# Minibinder design against an LHH domain-containing protein from Morganellaceae

Target sequence: MGMCIIRWGWVRSDCCSGVNGKISSPGNMQKQVERGQAPRDIIRVDKGHIPGQEPHVHYKDGTSSNQSGGIHDAHKGMPNPSKKARNWLRDHGWTPPE

Starting 67-residue binder: SSDDDDDDDLKTPAARRRYWRRLLRFYKDQLREAEALGGGAEYEVRDLKKLIRRTERRLAEVEAEAS

Structure prediction before any mutation:
């Protein structure tokens, strides 16, 4: 059984690794936003540009949260994204804010 | 109802225009904030400028579809 194309037609990247439960990169998530494939609450997914800064997500109302679920910028308010947005973050291996 | 549907489907040209206009406005506001910070935000400014350019291209495509 080869690694990635063993079962023609039904391989969902299980044998290739990539999206099978691993944490998605901010860049891949941002591509979904730009293609209209992300929840409407989610406006930008940013990898962070300062050493030590977590990747984080910005919501439609101006709030944001870190990949680990914390508040990214408390001055912008407490993030409370929709259930759909929370599920989307979980599907990408991120922890939604609570 | 069809023009104002924020339901995620983006089925109408108006919904698509509204979506990418909102993204563009948000990104331009972020760019303005990053530029106001000065020398510590150079990577973010560059990334935001690229993002704005891509979003403008997408909005122009969507507006062409609607006319």
């Amino acid at each position: 059984m080869g690694m990635c194309i063993i079962r023609w037609g039904w391989v969902r990247s299980d044998c290739c690794s990539g999206v099978n439960g691993k944490i998605s990169s901010p860049g891949n998530m941002q591509k979904q936003v730009e293609r209209g494939q992300a929840p409407r609450d989610i406006i930008r997914v940013d990898k962070g540009h300062i050493p030590g800064q977590e990747p984080h997500v910005h919501y439609k109302d101006g709030t944001s949260s870190n990949q680990s679920g914390g508040i990214h910028d408390a001055h912008k308010g407490m993030p409370n994204p929709s259930k759909k947005a929370r599920n989307w973050l979980r599907d990408h291996g991120w922890t939604p804010p609570e | 109802s069809s023009d104002d549907d924020d339901d995620d489907d983006l089925k109408t040209p108006a919904a698509r225009r509204r979506y990418w206009r909102r993204l563009l406005r948000f990104y331009k506001d972020q760019l303005r904030e990053a530029e106001a910070l000065g020398g510590g935000a150079e990577y973010e400014v560059r990334d935001l400028k690229k993002l704005i350019r891509r979003t403008e291209r997408r909005l122009a495509e969507v507006e062409a579809e609607a006319s």

All structures here are modelled, and each effect on binding is a computed judgement of the predicted interface, not a measurement.

## R22Y and Y43G

Binder Arg22, in helix 1, lies against the target's like-charged Lys60, while binder Tyr43, in helix 2, rests on target His49. With both replaced, predicted affinity increases, and this design becomes the baseline. Tyr22 hydrogen-bonds to the target's Arg40 backbone and packs against its Ile43; Gly43 only grazes His49. Trading charge repulsion for aromatic packing probably helps, though neither replacement is tested alone.

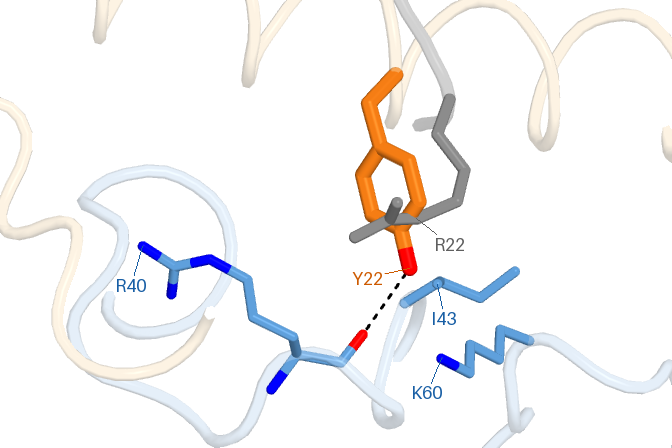
R22Y beside target Arg40, Ile43 and Lys60, with the old side chain gray, the new one orange and target residues blue. Throughout, dashed lines are the polar contacts of just the one model drawn; the discussion ignores those that don't recur across predictions.

## F26D and R54H

Phe26 in binder helix 1 covers target Ile43 and Lys60, and Arg54 in helix 2 forms a salt bridge with target Glu34. The replacements are predicted to weaken binding sharply. No reliable pose emerges. Aspartate is a poor partner for isoleucine, and histidine is short and mostly uncharged, so either could be responsible.

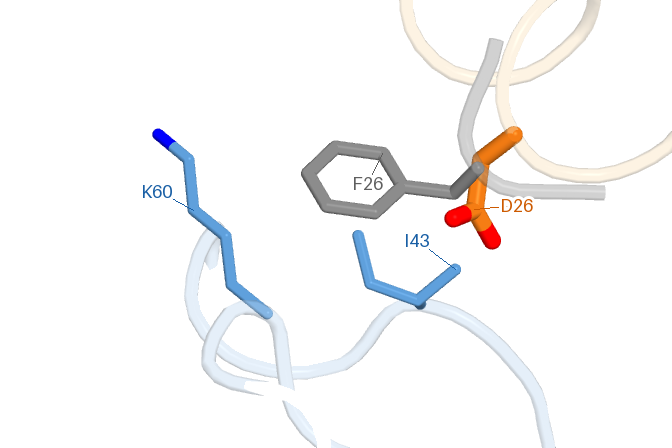
F26D with target Ile43 and Lys60.

## L48E and R54L

In helix 2, binder Leu48 leans on target Arg44, and binder Arg54 pairs with Glu34. Predicted affinity decreases steeply, and the model cannot place the binder with confidence. Leucine cannot keep the salt bridge, and glutamate may suit Arg44 less than a nonpolar surface does, despite its opposite charge.

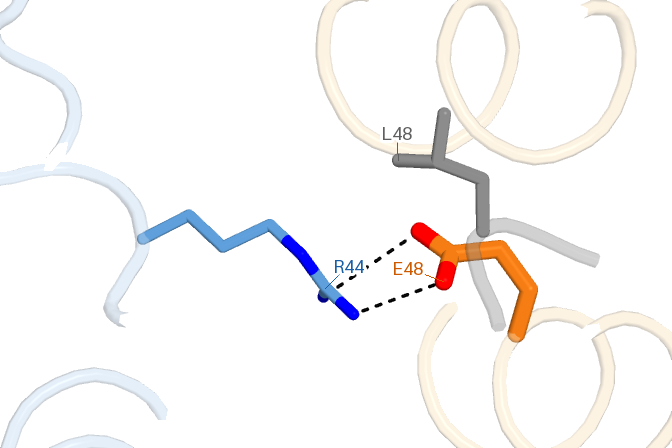
L48E with target Arg44.

## L10E and E33K

The binder's loop residue Leu10 touches target Gly36, and its helix 1 residue Glu33 forms a salt bridge with target Lys76. This pair is predicted to weaken binding. Glu10 hardly reaches Gly36, and Lys33 finds no lasting partner. Lost loop packing or a positive charge near Lys76 could account for the decline.

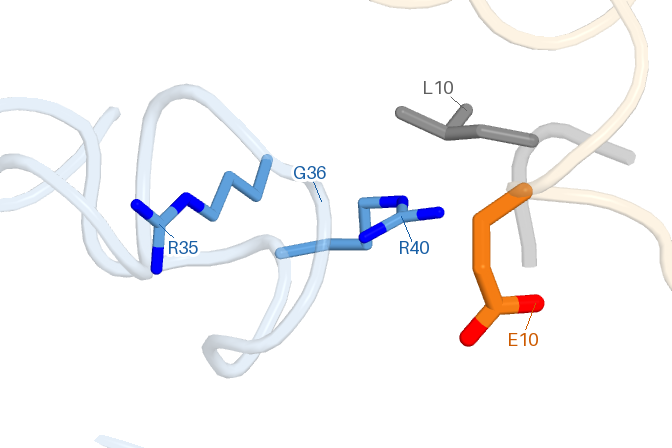
L10E with target Arg35, Gly36 and Arg40.

## L23I and D47K

Leu23 in binder helix 1 packs against target Val33 and Ile43. Asp47 in helix 2 hydrogen-bonds to target His49, close to the like-charged Asp46. The round brings a large decrease in predicted affinity. Lys47 gains a salt bridge to Asp46, but loses His49 and approaches the target's positive Arg44. Ile23 keeps only Ile43, and binder Tyr19 and Trp20 lose their hydrogen bonds to the target backbone. These losses apparently outweigh the new charge pair.

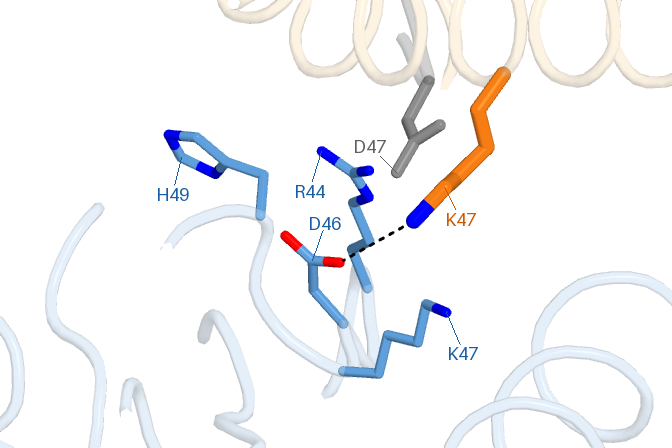
D47K with target Arg44, Asp46, Lys47 and His49.

## L10Y, Y22E and R58N

On the binder, Leu10 contacts target Gly36, Tyr22 engages Arg40 and Ile43, and Arg58 in helix 2 forms a salt bridge with Glu34. Binding is predicted to weaken greatly. Tyr10 still touches Gly36 and Glu22 pairs with target Lys60, but Asn58 scarcely meets Glu34. The new salt bridge seems a poor exchange for the contacts of Tyr22 and Arg58.

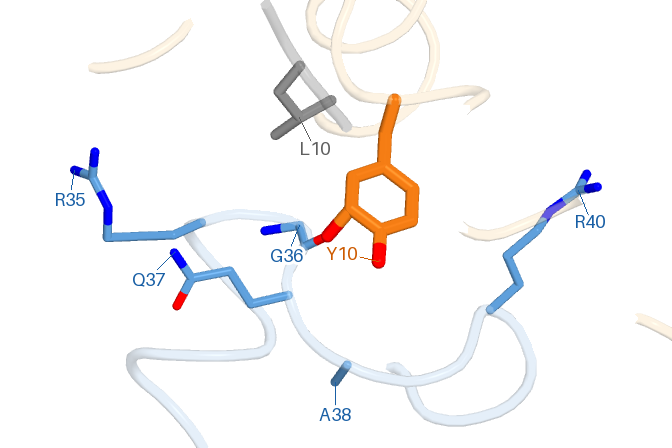
L10Y with target Arg35, Gly36, Gln37, Ala38 and Arg40.

## D8V and L51I

Binder Asp8, in the N-terminal loop, hydrogen-bonds through its backbone to target Arg40. Leu51 in helix 2 packs against target Glu34 and Arg44. The replacements are predicted to strengthen binding, and both join the baseline. Val8 lies against Gly36 and Arg40, and Ile51 against the target's Gln30 and Arg44. Binder Asp7 and Asp47 also gain salt bridges, to target Lys84 and Lys47 respectively. Better nonpolar packing and these charge pairs may share the credit.

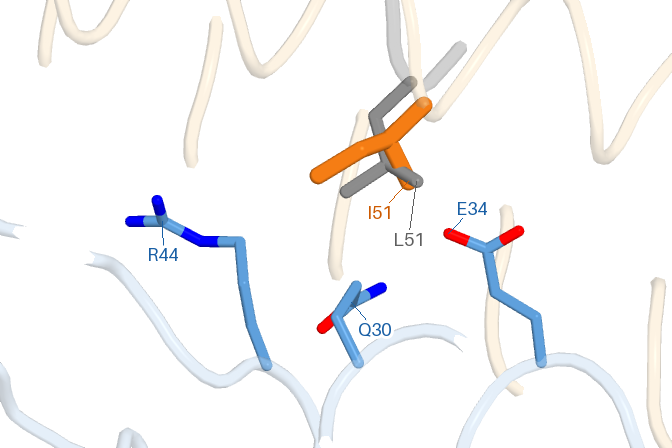
L51I with target Gln30, Glu34 and Arg44.

## F26L and Y27Q

Binder Phe26 rests on target Ile43 and Lys60. Its neighbour Tyr27 packs against Ile43 and Arg44 and hydrogen-bonds to the target's Gln30 and Ile43 backbone. Predicted affinity decreases markedly. The binder shifts, taking Leu26 to target Gly52, Gln53 and Glu54, and Gln27 to Ser68. Removing both rings probably leaves helix 1 without its anchor on the target strand.

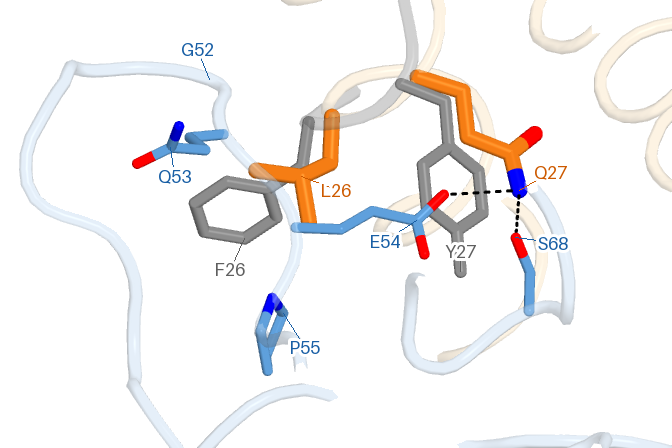
Y27Q and F26L with target Gly52, Gln53, Glu54, Pro55 and Ser68, the old binder laid onto the new pose.

## L23E and Y27V

Binder Leu23 touches target Val33, while Tyr27 spans the target's Gln30, Ile43 and Arg44. A severe weakening of binding is predicted, with no dependable pose. Glutamate would put a charge against a nonpolar patch, and valine lacks tyrosine's reach and hydroxyl group; both may contribute.

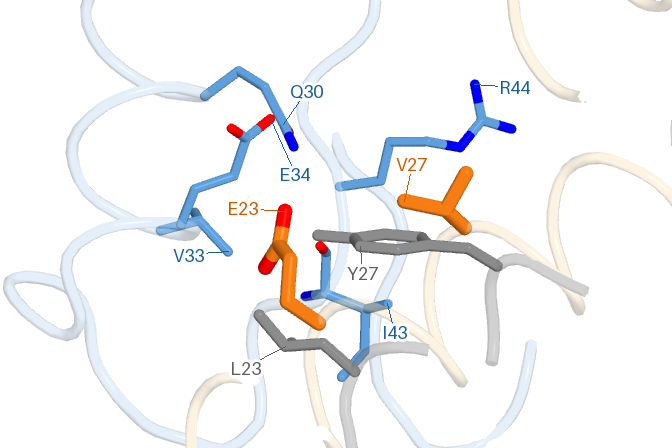
Y27V and L23E with target Gln30, Val33, Glu34, Ile43 and Arg44, the variant laid onto the earlier pose.

## L23F and G40L

Binder Leu23 sits against target Val33, and Gly40, in the loop between the helices, just brushes target Ile50. Here predicted affinity decreases. Phe23 reaches both Val33 and Ile43, but binder Tyr22 loses its Arg40 hydrogen bond and Ile43 packing. Leu40 remains at the fringe. The larger ring may crowd out Tyr22, though losing a flexible loop glycine could also matter.

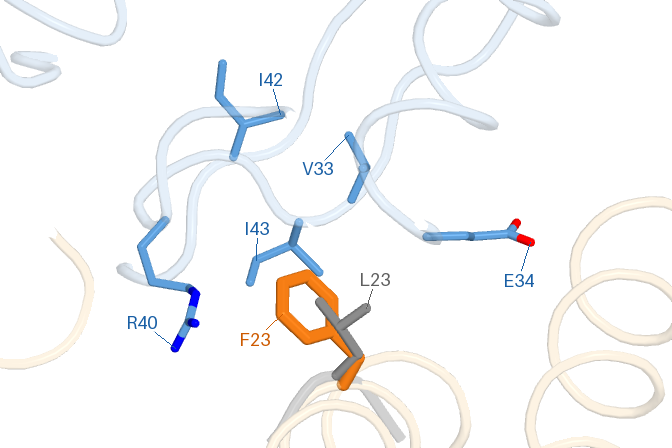
L23F with target Val33, Glu34, Arg40, Ile42 and Ile43.

## L23W and L48Y

The binder's Leu23 and Leu48 pack against target Val33 and Arg44 respectively. The aromatic replacements are predicted to weaken binding drastically. The model settles on no convincing pose, perhaps because one or both rings are too bulky for the space.

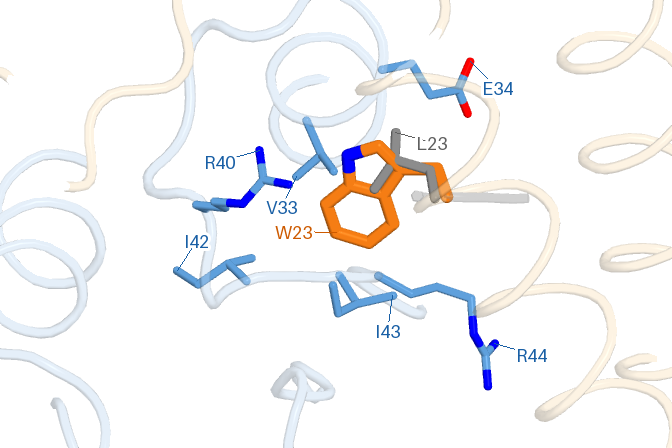
L23W with target Val33, Glu34, Arg40, Ile42, Ile43 and Arg44, the variant laid onto the earlier pose.

## D6E, F26M and E33H

Binder loop residue Asp6 grazes target Arg40, Phe26 covers Ile43 and Lys60, and Glu33 pairs with Lys76. Predicted affinity is essentially unchanged, and the baseline stays. Glu6 remains peripheral, Met26 keeps Ile43, and His33 has no stable contact. The Lys76 salt bridge therefore looks dispensable, although a new hydrogen bond from binder Asp5 to the target's Lys84 backbone may compensate.

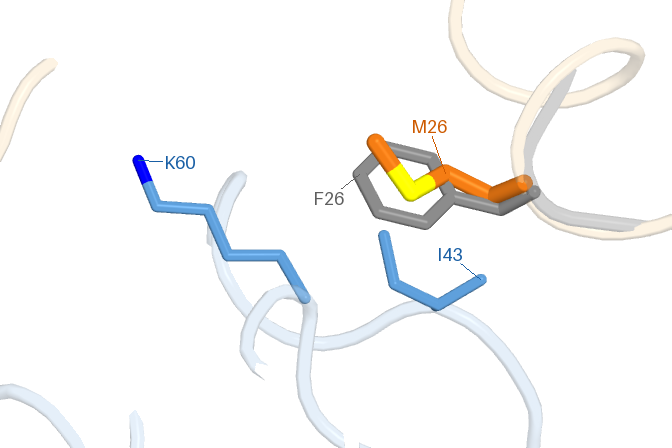
F26M with target Ile43 and Lys60.

## E44Q and L48V

Glu44 in binder helix 2 forms a salt bridge with target Arg44 and touches His49, near the like-charged Asp46. Binder Leu48 also contacts Arg44. Predicted affinity holds about level, so neither replacement is kept. Gln44 hydrogen-bonds to Arg44, and Val48 preserves the packing. Relief of the repulsion from Asp46 may offset the lost salt bridge.

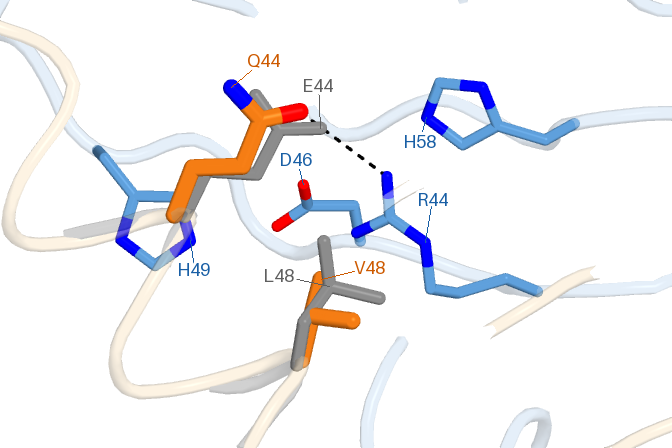
E44Q and L48V with target Arg44, Asp46, His49 and His58.

## D5A, F26H and A66L

Binder Asp5 in the loop and Ala66 at the end of helix 2 have no consistent target contact, while Phe26 lies on Ile43 and Lys60. Predicted affinity increases, and all three replacements enter the baseline. His26 keeps both partners, Ala5 skims target Asp41, Ser82 and Lys84, and Leu66 stays clear of the target. The contacts do not readily explain the gain.

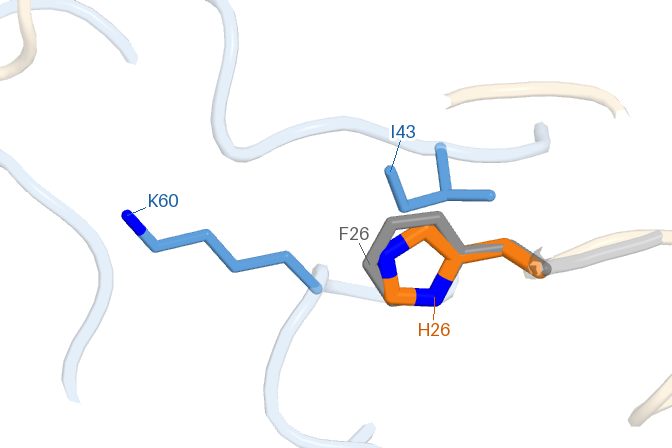
F26H with target Ile43 and Lys60.

## Y19G and E44T

Tyr19 in binder helix 1 hydrogen-bonds to the target's Val33 backbone and packs against Gly36. Binder Glu44 contacts Arg44 and His49. This combination is predicted to weaken binding substantially and yields no trustworthy pose. Glycine removes the tyrosine's contacts and may loosen the helix. Since position 44 tolerates glutamine, Y19G is the likelier cause, though threonine may be too short to reach Arg44.

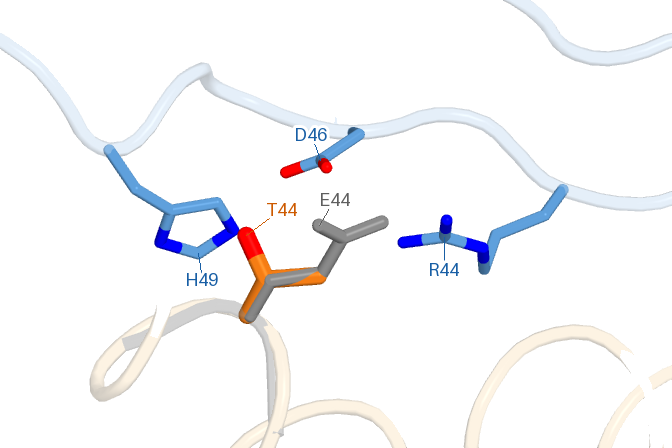
E44T with target Arg44, Asp46 and His49, the variant laid onto the earlier pose.

## Y19D and R54Q

Binder Tyr19 holds target Val33 and Gly36, and Arg54 pairs with Glu34. Predicted affinity decreases by a wide margin. The pose moves, with Asp19 forming a salt bridge to target Arg40 and Gln54 almost leaving Glu34. Binder Asp7 also loses target Lys84, and Tyr22 loses Ile43. The two original side chains probably help fix the binder against the target helix.

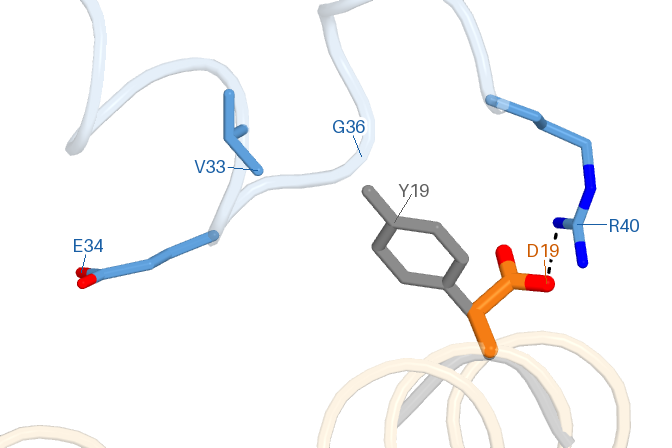
Y19D with target Val33, Glu34, Gly36 and Arg40.

## Final design

The best design carries D5A, D8V, R22Y, F26H, Y43G, L51I and A66L. It has a confidently modelled interface and much higher predicted affinity than the start.

Final sequence: SSDDADDVDLKTPAARRRYWRYLLRHYKDQLREAEALGGGAEGEVRDLKKIIRRTERRLAEVEAELS

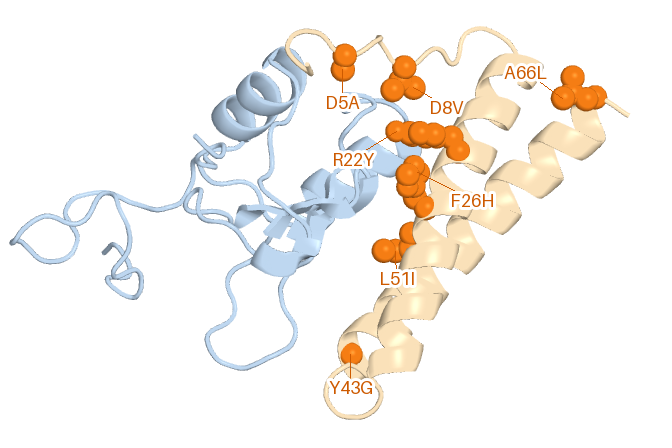
The final complex, with the target pale blue, the binder pale orange and side chains that differ from the start as orange spheres.

## What this target wants

The predictions favor a helix 1 face of tyrosines at binder positions 19, 22 and 27, combining packing with hydrogen bonds to the target backbone at Val33, Arg40 and Ile43. Binder Trp20 adds another to the Glu34 backbone. Leucine fits best at 23, and position 26 accepts histidine, phenylalanine or methionine against Ile43.

On helix 2, they favor modest nonpolar side chains at 48 and 51 against target Arg44, glutamate or glutamine at 44, Asp47 toward target Lys47 and His49, and Arg54 toward Glu34. In the binder's loop, Val8 suits target Gly36 and Arg40, and Asp7 suits Lys84.

The changes to avoid are bulky rings or charges at binder positions 23 and 48, removal of the three tyrosines or Arg54, and new salt bridges that cost existing packing and hydrogen bonds. Because every round combines replacements, these preferences for single positions remain inferences.